The target is a bacterial anti-sigma factor antagonist.

Target sequence: MDIRIEQRDDTTVVGITGQLLLENRQELKDRVLEEVQHGRRRFLIDFQQTSYIDSSGLGALVSAAKRIREAGGEIFIANLNPDLRTLFSLTRLDLLLPDVYDDGGDASTRVPAVPRPAQPSGKGSAEMPRPSDEARP

Starting minibinder sequence: MAEATALSKVAMDDNVTIPKAEKTAARMLVVYAQILKELNENGSLSGKERREMRMSLGLIKSGYVLLQHKIKELQPQ

Folding the sequences together gives this model.
């Protein structure tokens, strides 16, 4: 399991690669606490490369969210795969850890700026779809 | 399934007491067996239902391990 920290404007992006489990959960908690101690208050947990989270990992996320909020900050999540999205729904962690792209049925420009990875055209003539329509419920 | 998630949330609680952790761990074993039996015996479950039940088994299993870890840390040695 690897943790990547990237500062994007006022947002600290925490990328988790692999599996978040009992043996590695403390690393996540320590890395978040370190950023809070450095004055960071706005966090996005990026699950794009996260394959699995068990109860220990979920507990660590809850603990980290609590520490961030106690410091007056906020935390969001993004890029849950379908299995993880179901897991968060079953445990109701989607209420505690809001998805930055899911704001209750209206695509709000008030959602905090989320760094999107710059994606150059890297493969043939493939082009990223243009965001031409708002998401609707 | 709702009970499985409730039991797992007890395991996630930083302030769980040893009596509550032991009671919860014991209940987890019962609920784990019930879900496993349902998965093995109920041919009418949808694919979605099966997936969610397997997730619940995973939550209980890892929650049980977490509770045993916490019990060991809280016991005087």
């Amino acid at each position: 399991m690897d943790i990547r920290i990237e500062q994007r404007d006022d947002t600290t992006v925490v990328g988790i690669t692999g599996q978040l489990l009992l043996e590695n959960r403390q690393e996540l908690k320590d890395r978040v606490l370190e950023e809070v101690q450095h004055g960071r208050r706005r966090f996005l947990i990026d699950f794009q490369q996260t394959s699995y989270i068990d109860s220990s990992g979920l507990g660590a996320l809850v603990s980290a969210a609590k520490r961030i909020r106690e410091a007056g900050g906020e935390i969001f999540i993004a890029n849950l795969n379908p299995d993880l999205r179901t897991l968060f729904s079953l445990t109701r962690l989607d209420l505690l850890l809001p998805d930055v792209y899911d704001d209750g049925g209206d695509a709000s420009t008030r959602v905090p700026a989320v760094p999107r990875p710059a994606q150059p055209s890297g493969k043939g003539s493939a082009e990223m779809p243009r965001p031409s329509d708002e998401a609707r419920p | 399934m709702a009970e499985a998630t409730a039991l797992s949330k007890v395991a996630m609680d930083d302030n769980v007491t040893i009596p509550k952790a032991e009671k919860t761990a014991a209940r987890m074993l019962v609920v784990y067996a019930q879900i496993l039996k349902e998965l093995n015996e109920n041919g009418s479950l949808s694919g979605k239902e099966r997936r969610e039940m397997r997730m619940s088994l995973g939550l209980i299993k890892s929650g049980y391990v977490l509770l045993q870890h916490k019990i060991k840390e809280l016991q005087p040695q």

Every structure and every effect on binding here is computed, not measured, and reflects how a structure prediction model judges the interface.

Problem: The starting design is the first baseline. In binder helix 3, L66 rests against target S56. What does L66R do?

Solution: It is expected to reduce affinity greatly, and the baseline stands. The model cannot place the variant with confidence. A long, charged side chain probably suits this spot less well than a compact, nonpolar one.

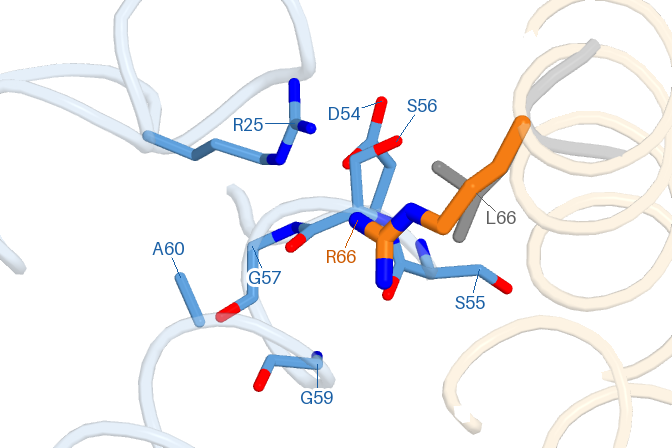
L66R laid onto the baseline pose, with the old side chain gray, the new one orange, and target residues including R25 and S56 blue. The close-ups each come from a single predicted structure, whose polar contacts are dashed; a bond that most other predictions lack is treated as absent in the text.

Problem: M12, in binder helix 1, lies over target L58 and G59. How does M12Y fare?

Solution: The variant is far less likely to bind, by the model, and is set aside. No reliable pose emerges. Glycine lets a neighbor come close to the target backbone, where flexible methionine may fit better than a rigid ring.

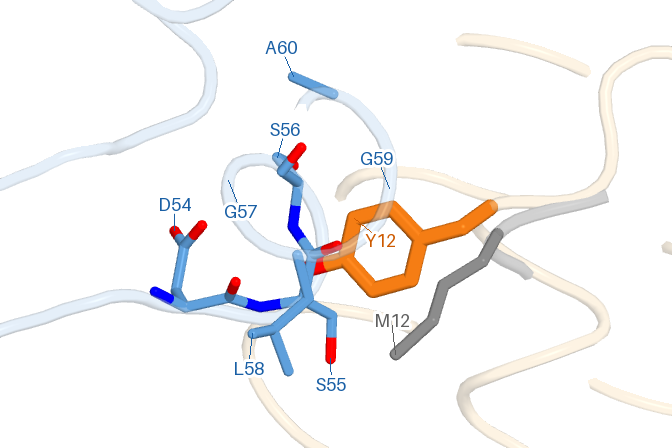
M12Y laid onto the baseline pose, beside target residues D54 through A60.

Problem: Return to binder L66 and its contact with target S56. What follows from L66Y?

Solution: The mutation is expected to hurt, so leucine stays. The complex becomes uncertain. Tyrosine is uncharged, which suggests that size or shape matters at this position.

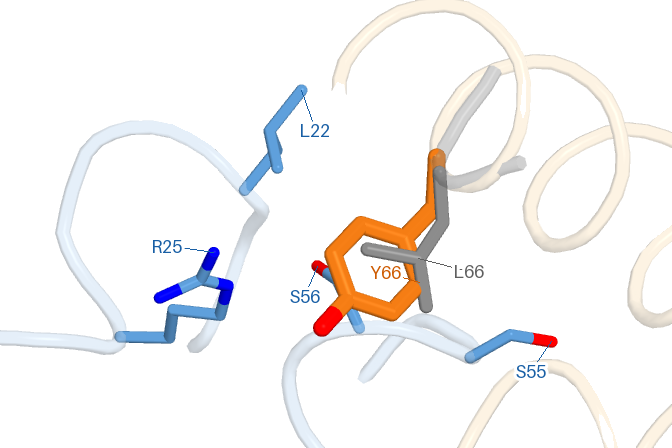
L66Y with target L22, R25, S55 and S56.

Problem: Farther along binder helix 3, H69 leans on target L22. Does H69M help or hurt?

Solution: It is computed to be highly unfavorable and is dropped. There is no trustworthy pose to explain why. Methionine is ordinarily a reasonable partner for leucine, so histidine's flat shape or polarity may matter.

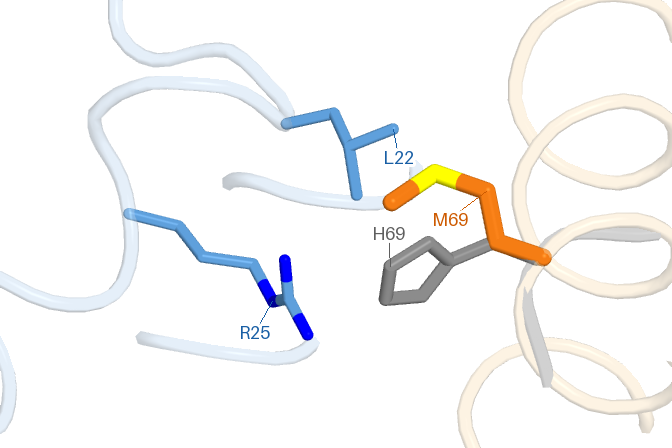
H69M overlaid on the baseline pose, near target L22 and R25.

Problem: R51, in binder helix 3, only grazes target D83. What happens with R51F?

Solution: A large loss of affinity is expected, and arginine remains. The model no longer settles on a binding arrangement. Opposite charges attract even without close packing, and phenylalanine presumably gives up that attraction to the aspartate.

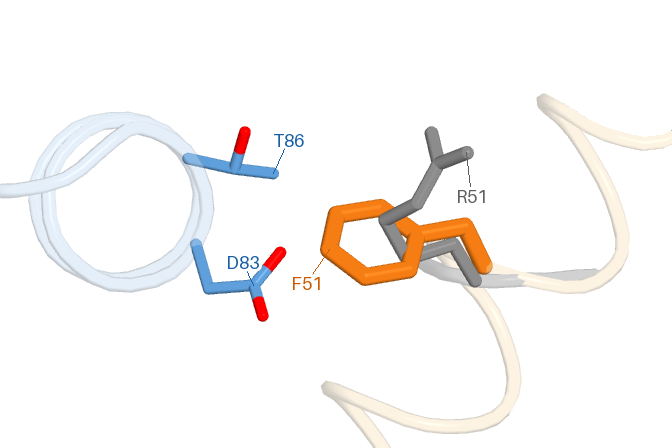
R51F overlaid on the baseline pose, near target D83 and T86.

Problem: M55, in binder helix 3, nestles among target D83, T86 and L90. What is the effect of M55Q?

Solution: It is expected to hurt badly and is not kept. The variant's placement is uncertain. Glutamine has a similar length, but its amide is probably a poor replacement for nonpolar surface beside target L90.

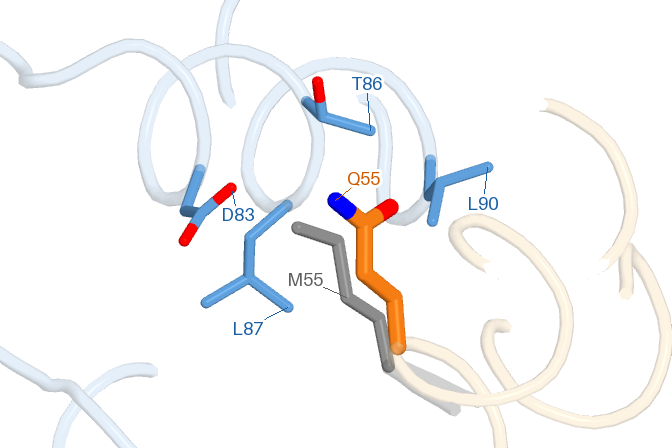
M55Q laid onto the baseline pose, with target D83, T86, L87 and L90.

Problem: Consider binder M12 again, over target L58 and G59. How does M12W compare with the baseline?

Solution: The model finds it much less likely to bind, so methionine stays. Again there is no dependable pose. Together with the tyrosine result, this suggests little room for an aromatic ring against this target helix.

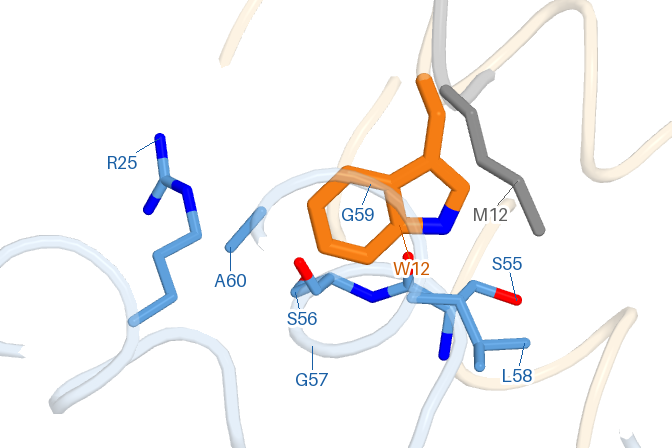
M12W laid onto the baseline pose, with target residues including R25, L58 and G59.

Problem: G63, in binder helix 3, makes only glancing contact with target S55. What does G63S do?

Solution: The mutation is computed to be strongly unfavorable, and glycine is retained. The model cannot position the binder reliably. The two chains may approach so closely here that even a small side chain gets in the way.

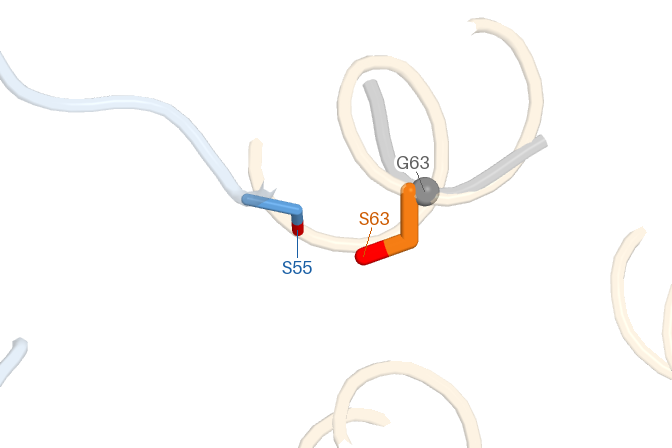
G63S overlaid on the baseline pose, beside target S55.

Problem: The binder's own S56, in helix 3, has no consistent contact with the target. What comes of S56M?

Solution: It is expected to enhance affinity and becomes part of the baseline. The methionine reaches target L90, and the added nonpolar contact is the likely benefit. Meanwhile, binder T5 switches from packing against that leucine to hydrogen bonding with its backbone.

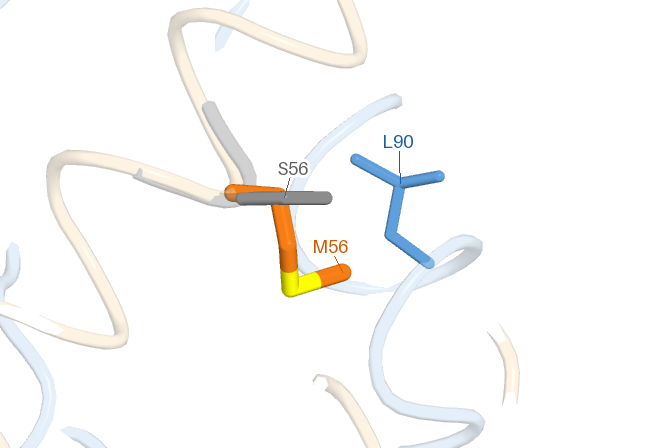
S56M beside target L90, with the previous binder laid onto the new pose.

Problem: L29, in binder helix 2, also lacks a lasting target contact. How does L29Y fare?

Solution: This variant is less likely to bind, by the model, and is discarded. Tyrosine makes no steady contact either, so the interface contacts do not explain the result.

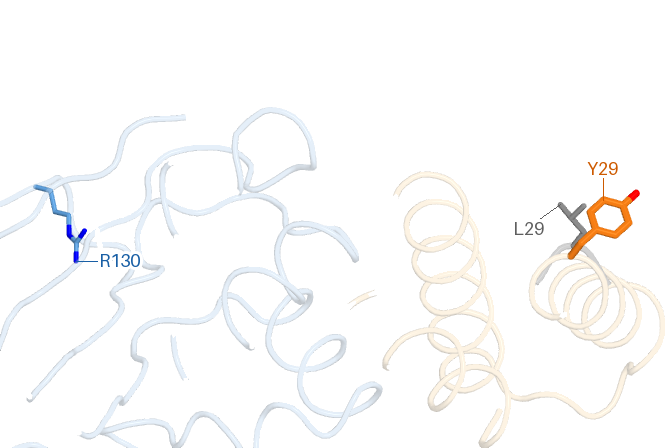
L29Y with target R130.

Problem: S8, in binder helix 1, has no regular partner on the target. Does S8V change the prospects for binding?

Solution: It is expected to help greatly, and joins S56M in the baseline. The valine only brushes target S55 and T91, while binder M12 gains contact with target L93. Such light contacts hardly account for so large an effect, but a small nonpolar group may help seat helix 1.

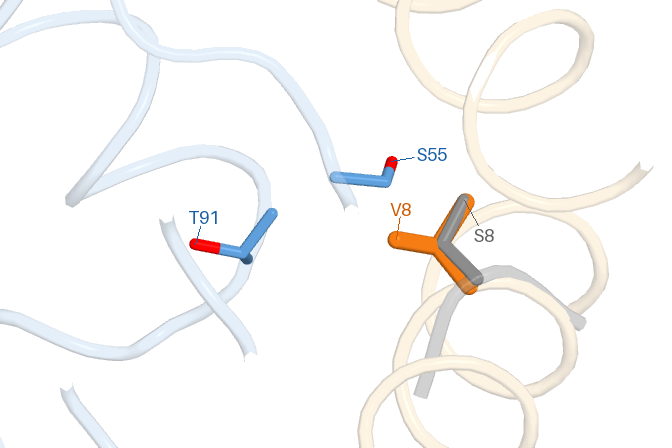
S8V with target S55 and T91.

Problem: In this baseline, binder L66 still meets target S56. What happens with L66V?

Solution: Affinity is expected to fall sharply, so leucine is kept. Valine touches the same serine, leaving no lost partner to blame. Its shorter reach and weaker preference for helices are possible causes.

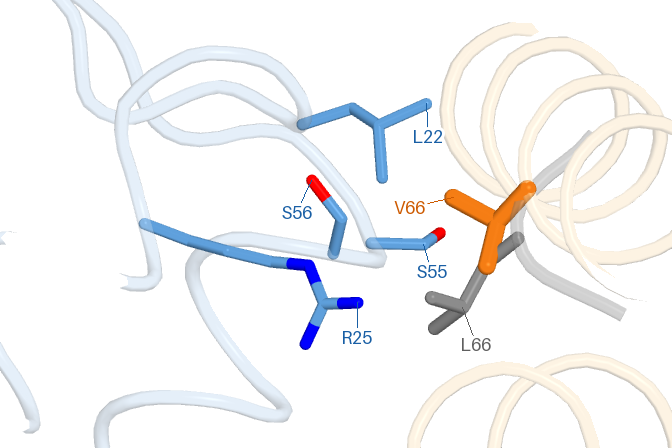
L66V with target L22, R25, S55 and S56.

Problem: With S8V and S56M present, what does L66R do at the binder's contact with target S56?

Solution: Once more it is computed to be very unfavorable and is rejected. This time there is a pose to inspect: arginine keeps the contact but brings its positive charge near target R25. Repulsion probably contributes, although the tyrosine and valine trials point to a broader preference for leucine's shape.

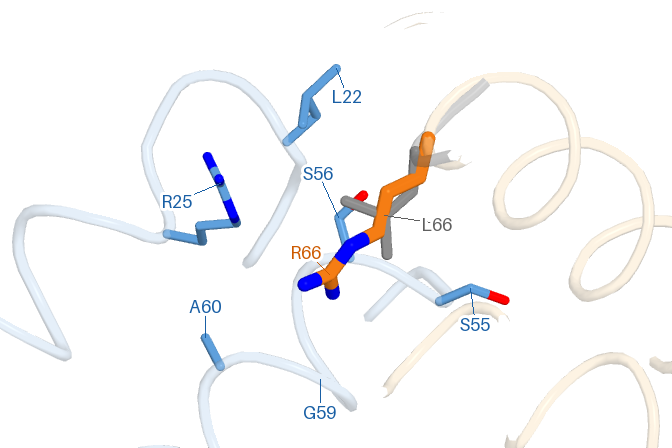
L66R with target residues including L22, R25 and S56.

Problem: Binder M12 now touches target L58, G59 and L93. What is the effect of M12N?

Solution: The model makes binding far less likely, and the baseline holds. Asparagine hydrogen bonds to the backbone of target S55 and still touches G59, but loses both leucines. Elsewhere, binder M55 picks up contact with target L90. These gains apparently cannot replace a long, pliable, nonpolar side chain.

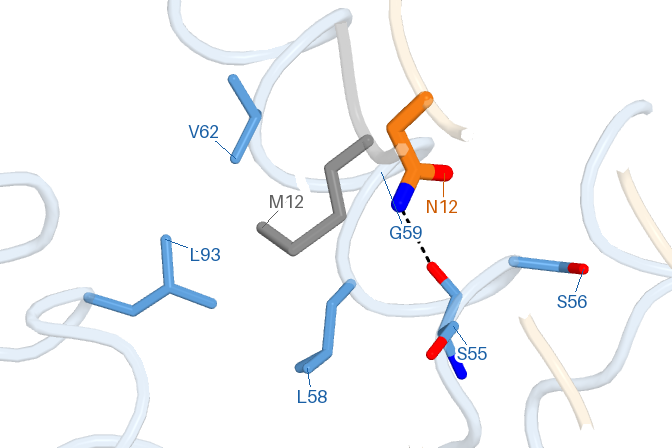
M12N with target residues including S55, L58, G59 and L93.

Problem: Binder G63 sits at the edge of contact with target S55. How does G63H fare?

Solution: It is expected to hurt severely and is left behind. The predicted arrangement is unreliable. Since serine and histidine both do poorly, the simplest inference is that this position has no space for a side chain.

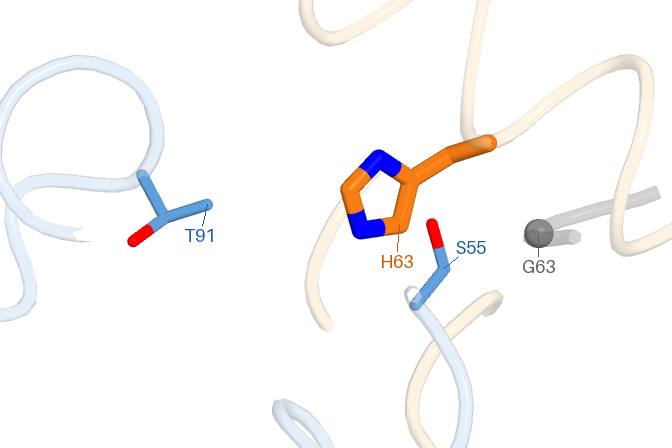
G63H with target S55 and T91.

Problem: S62, in binder helix 3, lies against target D54 and hydrogen bonds to both the backbone and side chain of target S55. What does S62E do?

Solution: A steep reduction in affinity is expected, so serine stays. Glutamate still bonds to target S55 and adds a bond to target Y52, but the packing against D54 disappears, and binder M12 loses target L93. A longer, negative side chain probably sits poorly beside the aspartate, despite its hydrogen bonds.

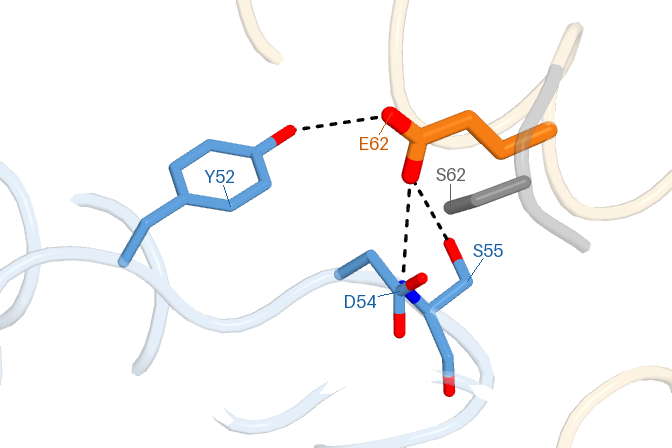
S62E with target Y52, D54 and S55.

Problem: K9, in binder helix 1, skims target T91 and R92. What follows from K9W?

Solution: The mutation is computed to be favorable and enters the baseline. Tryptophan lies against target V62 and L93 and hydrogen bonds to the backbone of target T91. Binder M55 gains contact with target L90, while binder M12 gives up target L93. The ring likely covers nonpolar surface that lysine leaves unused, and removing a positive charge near target R92 may also help.

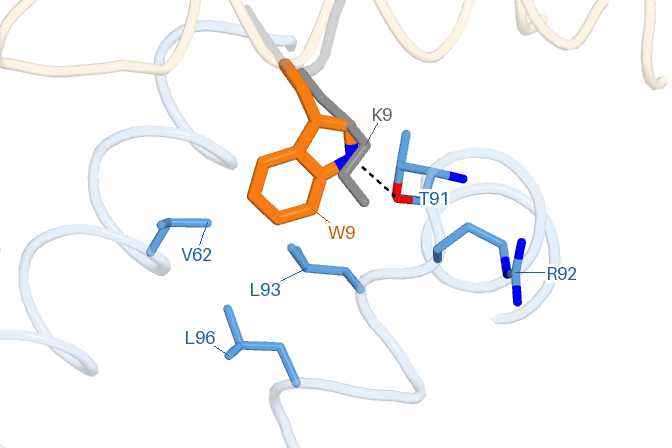
K9W with target V62, T91, R92, L93 and L96.

Problem: T5, in binder helix 1, hydrogen bonds to the backbone of target L90 and touches target T91. Does T5H help or hurt?

Solution: It is expected to hurt, and threonine remains. Histidine moves the backbone bond to target T91 and rests against both T91 and R92. The smaller threonine may offer better bonding geometry at the end of this target helix.

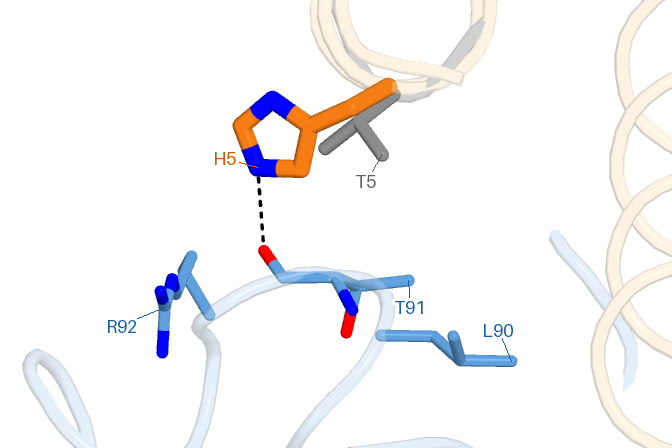
T5H with target L90, T91 and R92, the previous binder laid onto the new pose.

Problem: Take binder S62 again, touching target D54 and bonded to target S55. What happens with S62D?

Solution: The variant is much less likely to bind, by the model, and is not adopted. Aspartate bonds to target Y52 and touches D54 and S55, and binder L59 gains contact with target T91. However, the hydrogen bonds to target S55 vanish, and the new carboxylate lies close to that of D54. As with glutamate, negative charge appears unwelcome here.

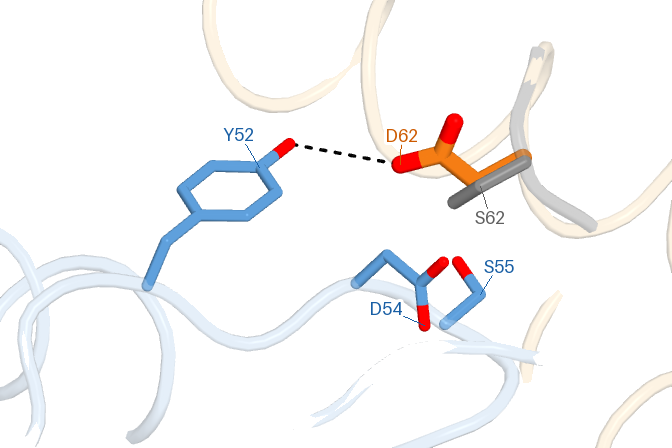
S62D with target Y52, D54 and S55.

The best design of the series carries S8V, K9W and S56M. By the model, it is far more likely to bind than the starting design, and its interface is predicted with confidence.

Final sequence: MAEATALVWVAMDDNVTIPKAEKTAARMLVVYAQILKELNENGSLSGKERREMRMMLGLIKSGYVLLQHKIKELQPQ

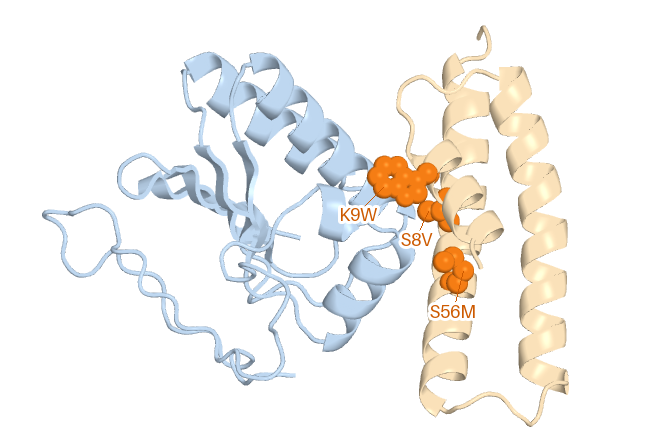
The whole final complex, with the target pale blue, the binder pale orange, and the side chains from S8V, K9W and S56M as orange spheres.

What does this target want from a binder? The predictions favor nonpolar coverage from binder helices 1 and 3. On helix 1, that means a small hydrophobic V8, a broad W9 ring against target V62 and L93, and a flexible M12 over target L58 and G59. On helix 3, it means methionines at 55 and 56 near target L90, leucine at 66 against target S56, and glycine at 63, where space seems scarce.

The favored polar residues are just as specific: binder T5 bonding to the backbone of target L90, binder S62 bonding to target S55, binder R51 forming a salt bridge with target D83, and binder H69 resting on target L22. In the final model, binder D14 also pairs with target K29 and S63, binder E52 touches target L90, and binder L59 meets target S55 and L87, though no trial tests these positions.

The predictions argue against aromatic rings or a short amide at binder position 12, acids at 62, serine or histidine at 63, and arginine, tyrosine or valine at 66. They favor preserving the established contacts and adding nonpolar side chains where an underused position faces the target's hydrophobic surface.